# Side-chain swaps in a minibinder against glutathione transferase

The target was a eukaryotic glutathione transferase.

Target sequence: MVLKLFGHPDSTCTKRAAVVLHEKNIPFEFHQIDFSKQEHKSPGFLEKQPFGQVPYLDDDGFIVYESRAIARYLAEKYADKGPALIPVDIKKKGLFEQAASVEVSNFDAFAAPAVWEKVFKPFYGLTTDEEALKKHLTSLEAKLDVYDKILGKQKYLAGDEVTLADLFHLSYGALLPAVGSNAIQDRPNVARWFNDISERPAWKAIKDGIKPISA

Starting minibinder sequence: PKHLKKLLKLIDELIKAFKDPSELEEVRAQVQDILDKAEGGEDMEKLREMLRKAIRQVEDVYDRKAGNSKKKRKAFADVQAAMVAQAVMGVSQ

Modelled complex:
């Protein structure tokens, strides 16, 4: 049975899940949701993802949503394929979970609202709140100063090896120029780290469109 | 097409920031072609693929030529934000 990823190829959260499928070379079908027809609000969709959001994963009838939960599910189910992405040693796993929480609270918390303000609000006929955008980006810059110190002492956010915690930054990080930020590239250790994870074949395979993998 | 016409105006403003805007003029031509085909009823997914190609070209120019100029970075951001939104929402909107 082939995994099915339901999402949109330009969705930041869909890309967060899709990159793991490619990191581990896991066969999957990609099923694109049509936002223009409100497919994500249909009763059938809401039975799978009750918040009306993409992505969700269908593993032979087993449904899991939330891109970070999908990523962990895949990393553990396919632990023996490709890079581990979650350490098995309990102390290293603790540092992985620390770094994954840092991503949510110190990166996503500021990058996501910046993207909402600059990229999507104008498309809905709403006006970018320039003061809020500036505040989000200023906060993000302050957090990336801390990242730069951490990444000056270790190759990745959780240690010497790449984990999901690093990969979780790819989709929003790639959008920072679109919201007027060069915060990643202005910080030498953050730039080195982000460029390293961006050059991974798995990211290249999905950053411009979600490429399925044949069984 | 309303958002594609706005995108073309944003590209025009970006072009003004460069002595040699030839790569950005190529992007403008691609977006103009997308607009023409959208008004001619071309398939929506084909138009999205054309737009993704243009997005990649703008990203490449940004990486090589934006530098530390606040004016250039803002002009790129305006174009890139509009392109990303258009790709997600569909070129007919």
């Amino acid at each position: 049975m082939v995994l099915k990823l339901f999402g949109h190829p330009d969705s930041t959260c869909t890309k967060r899940a899709a990159v793991v499928l490619h990191e581990k070379n896991i066969p999957f079908e990609f099923h694109q949701i049509d936002f223009s027809k409100q497919e994500h609000k249909s009763p059938g969709f809401l039975e799978k993802q009750p918040f009306g959001q993409v992505p969700y994963l269908d593993d032979d009838g087993f449904i899991v949503y939330e891109s970070r939960a999908i990523a962990r599910y895949l990393a553990e189910k396919y632990a023996d394929k490709g890079p581990a992405l979650i350490p098995v040693d309990i102390k290293k796993k603790g540092l992985f979970e620390q770094a994954a929480s840092v991503e949510v609270s110190n990166f996503d918390a500021f990058a996501a609202p910046a993207v909402w303000e600059k990229v999507f609000k104008p498309f809905y006929g709403l006006t970018t709140d320039e003061e809020a955008l500036k505040k989000h980006l200023t906060s993000l810059e302050a957090k990336l100063d801390v990242y730069d110190k951490i990444l000056g002492k270790q190759k990745y956010l959780a240690g010497d090896e790449v984990t999901l915690a690093d990969l979780f930054h790819l989709s929003y990080g790639a959008l920072l120029p679109a919201v007027g930020s060069n915060a990643i590239q202005d910080r030498p250790n953050v730039a080195r780290w982000f460029n390293d994870i961006s050059e991974r074949p798995a990211w290249k395979a999905i950053k411009d469109g979600i490429k399925p993998i044949s069984a | 097409p309303k958002h594609l016409k706005k995108l073309l105006k944003l590209i025009d403003e970006l072009i003004k920031a460069f002595k040699d805007p030839s790569e950005l003029e190529e992007v403008r031509a691609q977006v103009q072609d997308i607009l023409d085909k959208a008004e001619g009823g071309e398939d929506m997914e084909k138009l999205r693929e054309m737009l993704r190609k243009a997005i990649r070209q703008v990203e490449d120019v940004y990486d090589r030529k934006a530098g530390n100029s606040k004016k250039k970075r803002k002009a790129f951001a305006d174009v890139q934000a509009a392109m990303v939104a258009q790709a997600v929402m569909g070129v007919s909107q």

Every structure and binding outcome described here was predicted by computation, and none was measured.

## Trial 1: V84->I

With V84->I in helix 4, the binder came out ahead of the starting design in the prediction. Valine had rested against the target's V119 and L175, and isoleucine kept those partners, so its extra carbon probably filled the hydrophobic site more fully. Elsewhere, the backbone of binder V88 gained a hydrogen bond to target H8, while binder E45 lost its bond to target Q32. This variant became the parent sequence.

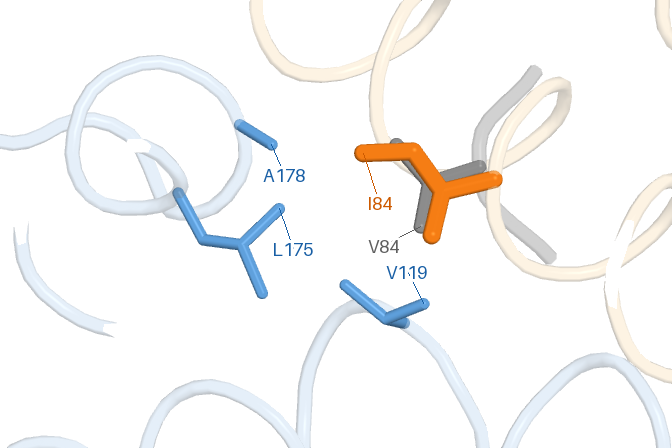
Binder V84->I beside target V119, L175 and A178, with the old side chain gray, the new one orange and target residues blue. Only one of the repeated predictions is pictured each time, with dashes for its possible hydrogen bonds; the discussion ignores those that don't recur across predictions.

## Trial 2: Q80->L

The swap Q80->L, also in binder helix 4, left predicted binding about the same. Glutamine had lain against target A178, and leucine reached P177 as well. Binder E45 regained its hydrogen bond to target Q32, but binder Q86 lost contact with target F123, and the backbone bond to target H8 disappeared. These gains and losses may have offset one another, and the parent sequence was kept.

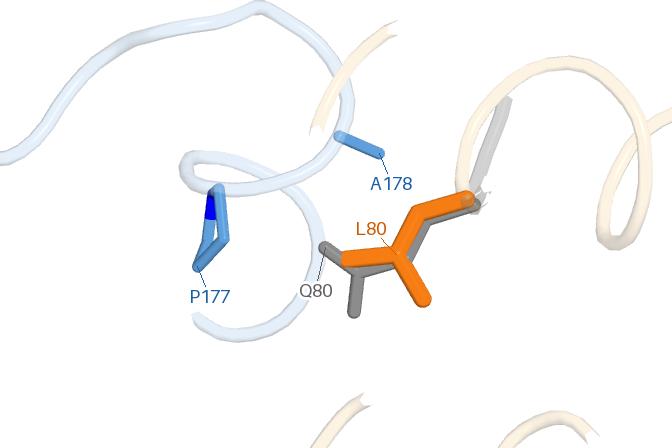
Binder Q80->L next to target P177 and A178.

## Trial 3: Y62->F

Y62->F in binder helix 3 was far inferior to the parent sequence by the score. The tyrosine had leaned on target P177 and formed a hydrogen bond with target N182. Phenylalanine retained the ring without the hydroxyl, and the variant could not be placed reliably on the target. This suggested that the polar tip mattered at this site, and tyrosine stayed.

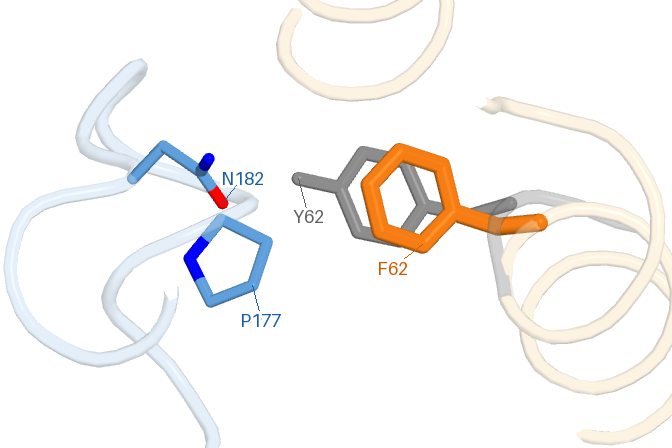
Binder Y62->F with target P177 and N182.

## Trial 4: A81->V

A binder carrying A81->V in helix 4 was predicted to bind much more weakly than the parent sequence. Alanine had fitted against the target's K118 and V119, whereas valine gave no dependable model of the complex. The likely reason was that the helix approached too closely here to admit more than a methyl group. The swap was dropped.

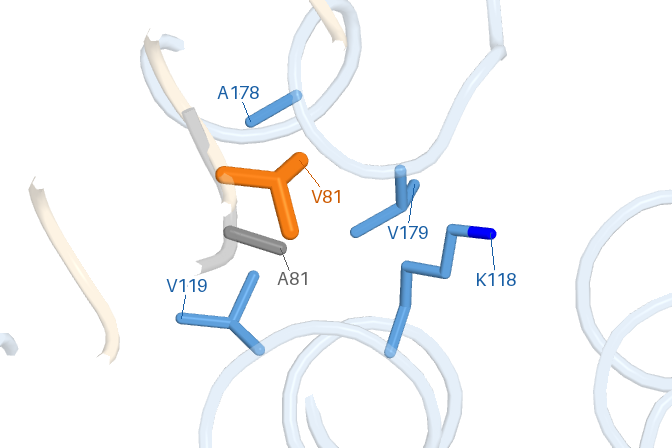
Binder A81->V among target K118, V119, A178 and V179.

## Trial 5: E45->A and A81->K

Together, E45->A in binder helix 3 and A81->K in helix 4 came out far behind in the prediction. In the parent sequence, E45 had only grazed target Q32, while A81 sat against target K118 and V119. The variant's position was uncertain. Crowding at position 81 would fit both this result and the valine result, and lysine also brought positive charge toward target K118. The swaps were not tested separately, however, and neither was kept.

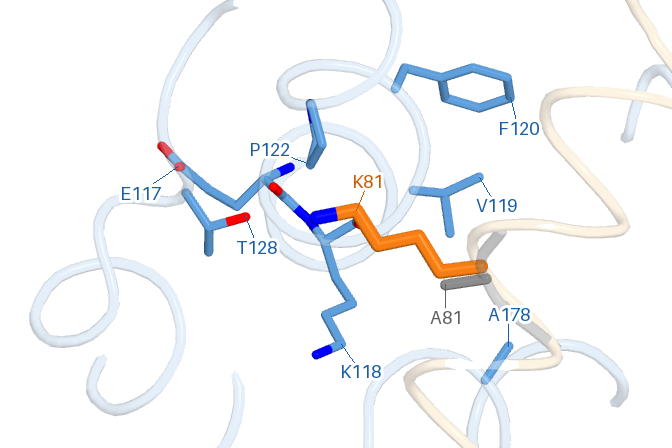
Binder A81->K, overlaid on the parent sequence's pose, near target E117, K118, V119 and A178.

## Trial 6: M89->D and Q93->P

Pairing M89->D in helix 4 with Q93->P at the binder's C-terminus was expected to reduce affinity sharply. Methionine had lain against the target's F123 and Y124, and glutamine had also touched F123. No trustworthy arrangement emerged for the variant. A short, charged aspartate was plausibly a poor partner for aromatic rings, although the proline could have contributed. The parent sequence stood.

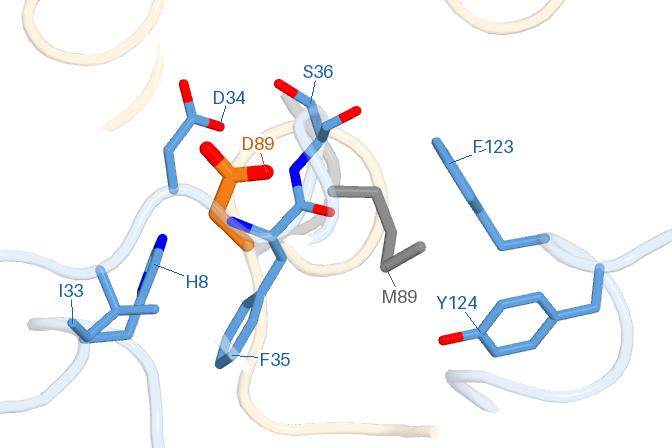
Binder M89->D, superimposed on the parent sequence's pose, with target residues including F35, F123 and Y124.

## Trial 7: A85->E

The prediction put A85->E, in binder helix 4, far behind the parent sequence. Alanine had nestled against target V119 and F123, and with glutamate the binding mode was unresolved. A larger, charged group probably could neither fit this nonpolar site nor remain hydrated within it. Alanine was retained.

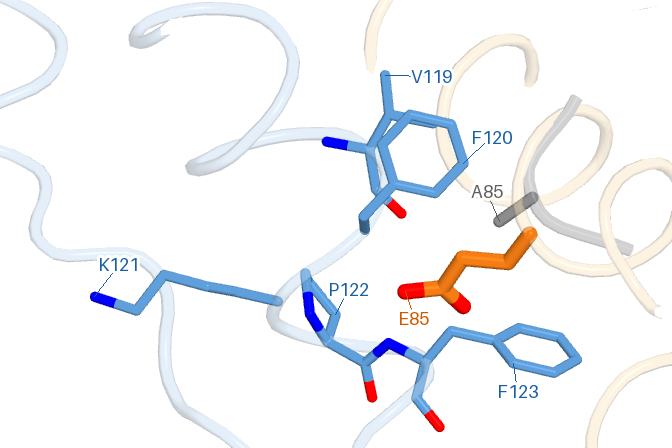
Binder A85->E, laid onto the parent sequence's pose, beside the target stretch from V119 to F123.

## Trial 8: S69->D

S69->D, in a binder loop, proved greatly inferior by the score. Neither serine nor aspartate made a lasting contact with the target, and the only contact change was that binder V88 came away from target F35. The contacts did not explain so large a fall. The swap was not carried forward.

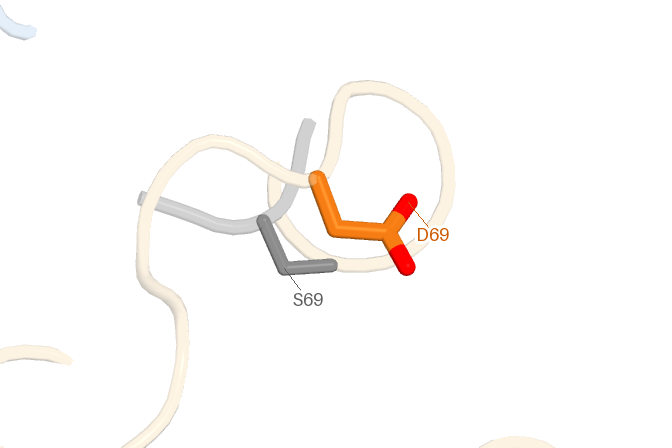
Binder S69->D, with no target residue near enough to be drawn.

## Trial 9: H3->V

With H3->V in helix 1, the binder was predicted to bind far more weakly. Histidine had rested on target F123, a residue also contacted by binder helix 4, and the valine variant could not be positioned with confidence. A short, branched side chain may have lacked the reach or flat face needed to meet that ring. The parent sequence kept its histidine.

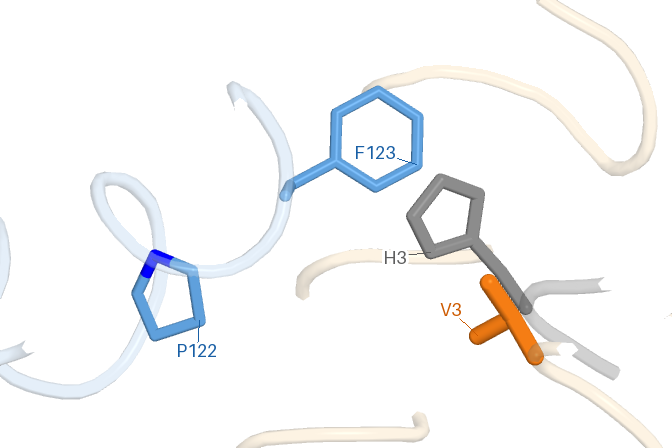
Binder H3->V near target P122 and F123.

## Trial 10: R56->K and R73->P

The combination of R56->K in binder helix 3 and R73->P in helix 4 fell far behind in the prediction. R56 had lain against target D208 and formed a salt bridge with it, while R73 had touched target N182. The variant yielded no reliable complex. Lysine preserved the charge but not arginine's broad hydrogen-bonding group, and proline may have distorted its helix. Either swap could have been responsible, and both were discarded.

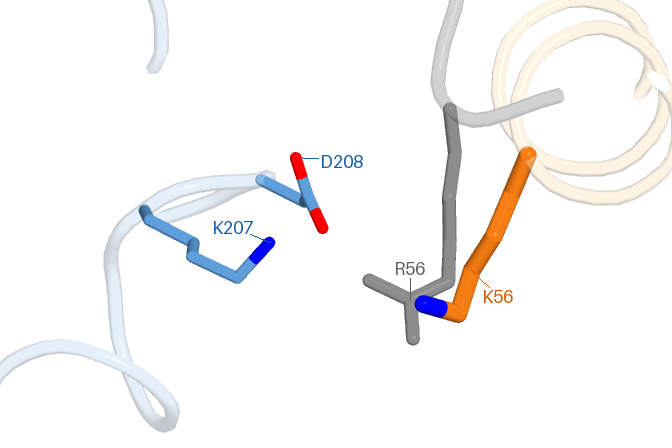
Binder R56->K with target K207 and D208.

## Trial 11: A87->L

A87->L in binder helix 4 finished roughly level with the parent sequence by the score. Alanine had only brushed the target's H8 and D10, whereas leucine made fuller contact with D10. Nonpolar contact with an acidic residue perhaps offered little by itself, and the parent sequence was unchanged.

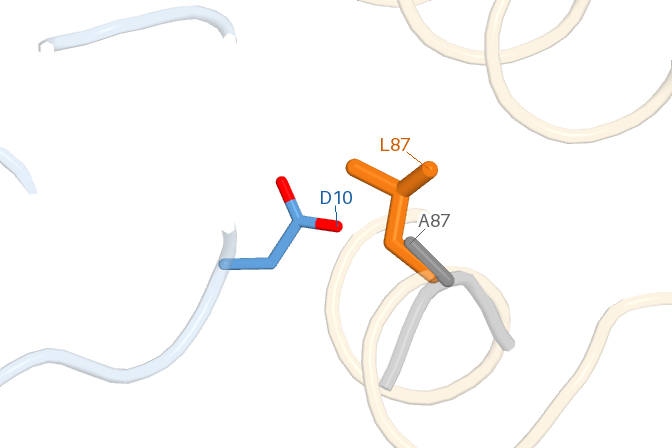
Binder A87->L beside target D10.

## Trial 12: M44->E

The swap M44->E in binder helix 3 was expected to enhance affinity. Neither side chain touched the target consistently, and the backbone hydrogen bond from binder V88 to target H8 was lost, so the contacts offered no explanation. An indirect effect on the binder's fold or surface charge was possible. E44 joined I84 in the parent sequence.

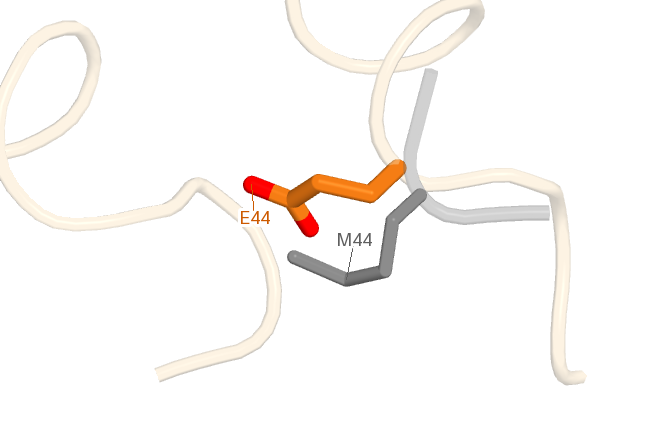
Binder M44->E, with no target residue within drawing range.

## Trial 13: Q80->L and A87->L

When Q80->L and A87->L were made together in helix 4, the binder was predicted to bind more tightly than the parent sequence. L80 extended glutamine's contact with target A178 to include P177, and L87 settled against target D10, which alanine had scarcely reached. Binder R52 exchanged its contact with target P9 for contact with target D208, and binder E59 no longer held its negative charge close to D208.

Each swap had been about neutral alone, before E44 was present. Small packing gains may have added up, helped by reduced repulsion, but a role for the new background could not be excluded. Both leucines entered the parent sequence.

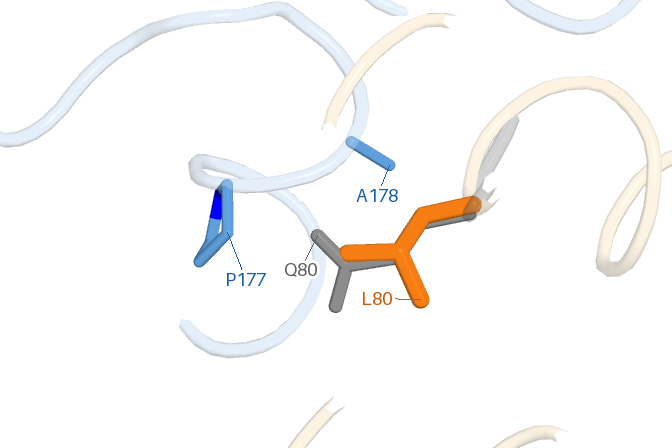
Binder Q80->L with target P177 and A178.

## Trial 14: M89->G

M89->G in binder helix 4 was predicted to weaken binding greatly. Where methionine had covered target F123 and Y124, glycine hardly reached F123, and the binder shifted. Binder A81 parted from target V119, and binder V88 from target F35. New contacts, from binder V91 to target F35 and from binder E45 to target Q32, did not compensate.

In keeping with the earlier aspartate-containing variant, this suggested that a long nonpolar side chain anchored this end of the helix. Glycine may also have loosened the helix itself. Methionine was kept.

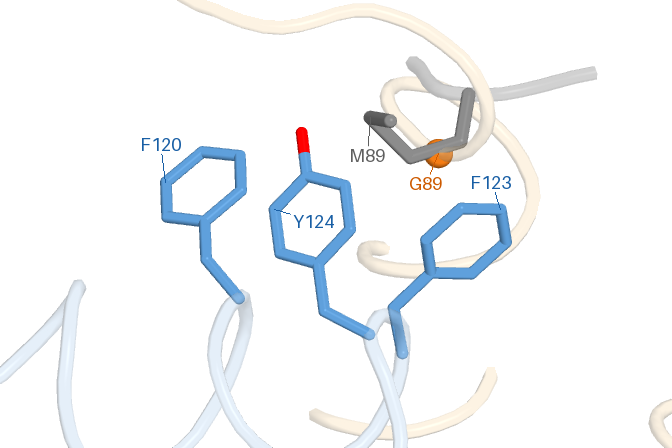
Binder M89->G near target F120, F123 and Y124.

## Trial 15: S69->D

Repeated on the updated parent sequence, the binder loop swap S69->D made no appreciable difference to predicted binding. Again, neither residue had a steady partner on the target. The large penalty in trial 8 therefore seemed to reflect that sequence background or variability in the prediction, more than a need for serine. The swap was not adopted.

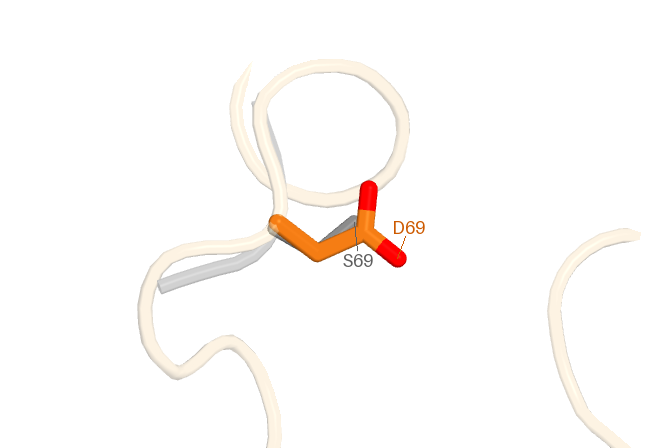
The binder's S69->D swap, with no target residue close enough to appear.

## The final design and the target's preferences

The best design came from trial 13 and carried M44->E, Q80->L, V84->I and A87->L. It came out far ahead of the starting design in the prediction, and its interface was modelled with confidence.

Final sequence: PKHLKKLLKLIDELIKAFKDPSELEEVRAQVQDILDKAEGGEDEEKLREMLRKAIRQVEDVYDRKAGNSKKKRKAFADVLAAMIAQLVMGVSQ

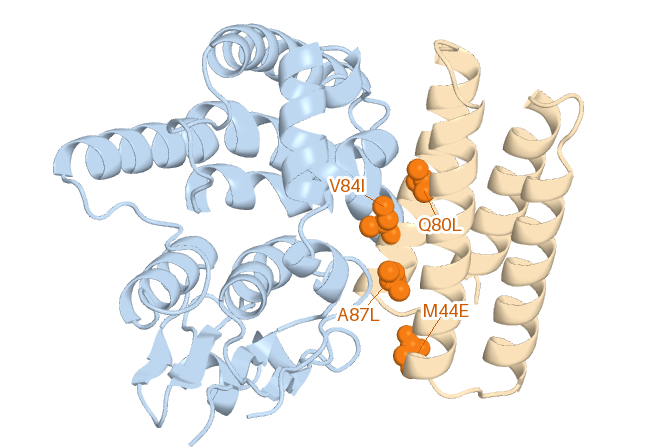
The final complex, with the target pale blue, the binder pale orange and side chains that differ from the start as orange spheres.

The predictions favored a largely nonpolar face on binder helix 4, with side-chain size matched to each site. Alanine suited binder positions 81 and 85, close against target V119. Isoleucine suited position 84, against target V119 and L175, and a long methionine suited position 89, against target F123 and Y124. Leucines at binder positions 80 and 87 were favored as a pair, with E44 already present. The benefit of that glutamate remained unexplained.

Around this core, the predictions preferred binder H3 to valine beside target F123, and binder Y62 to phenylalanine beside target P177, although the tyrosine's hydrogen bond was absent from the final model. Binder R52, R56 and D78 formed salt bridges with target D10, D208 and K118, respectively, and binder V88 lay against target D10, F35 and F120, but none of these binder residues was tested alone.

The changes to avoid, as judged by the predictions, were added bulk or charge at binder positions 81 and 85, removal of the side chain at 89, and loss of the ring at 3 or the hydroxyl at 62. Aspartate at 89 and proline within helix 4 were also suspect, though only on the evidence of paired swaps.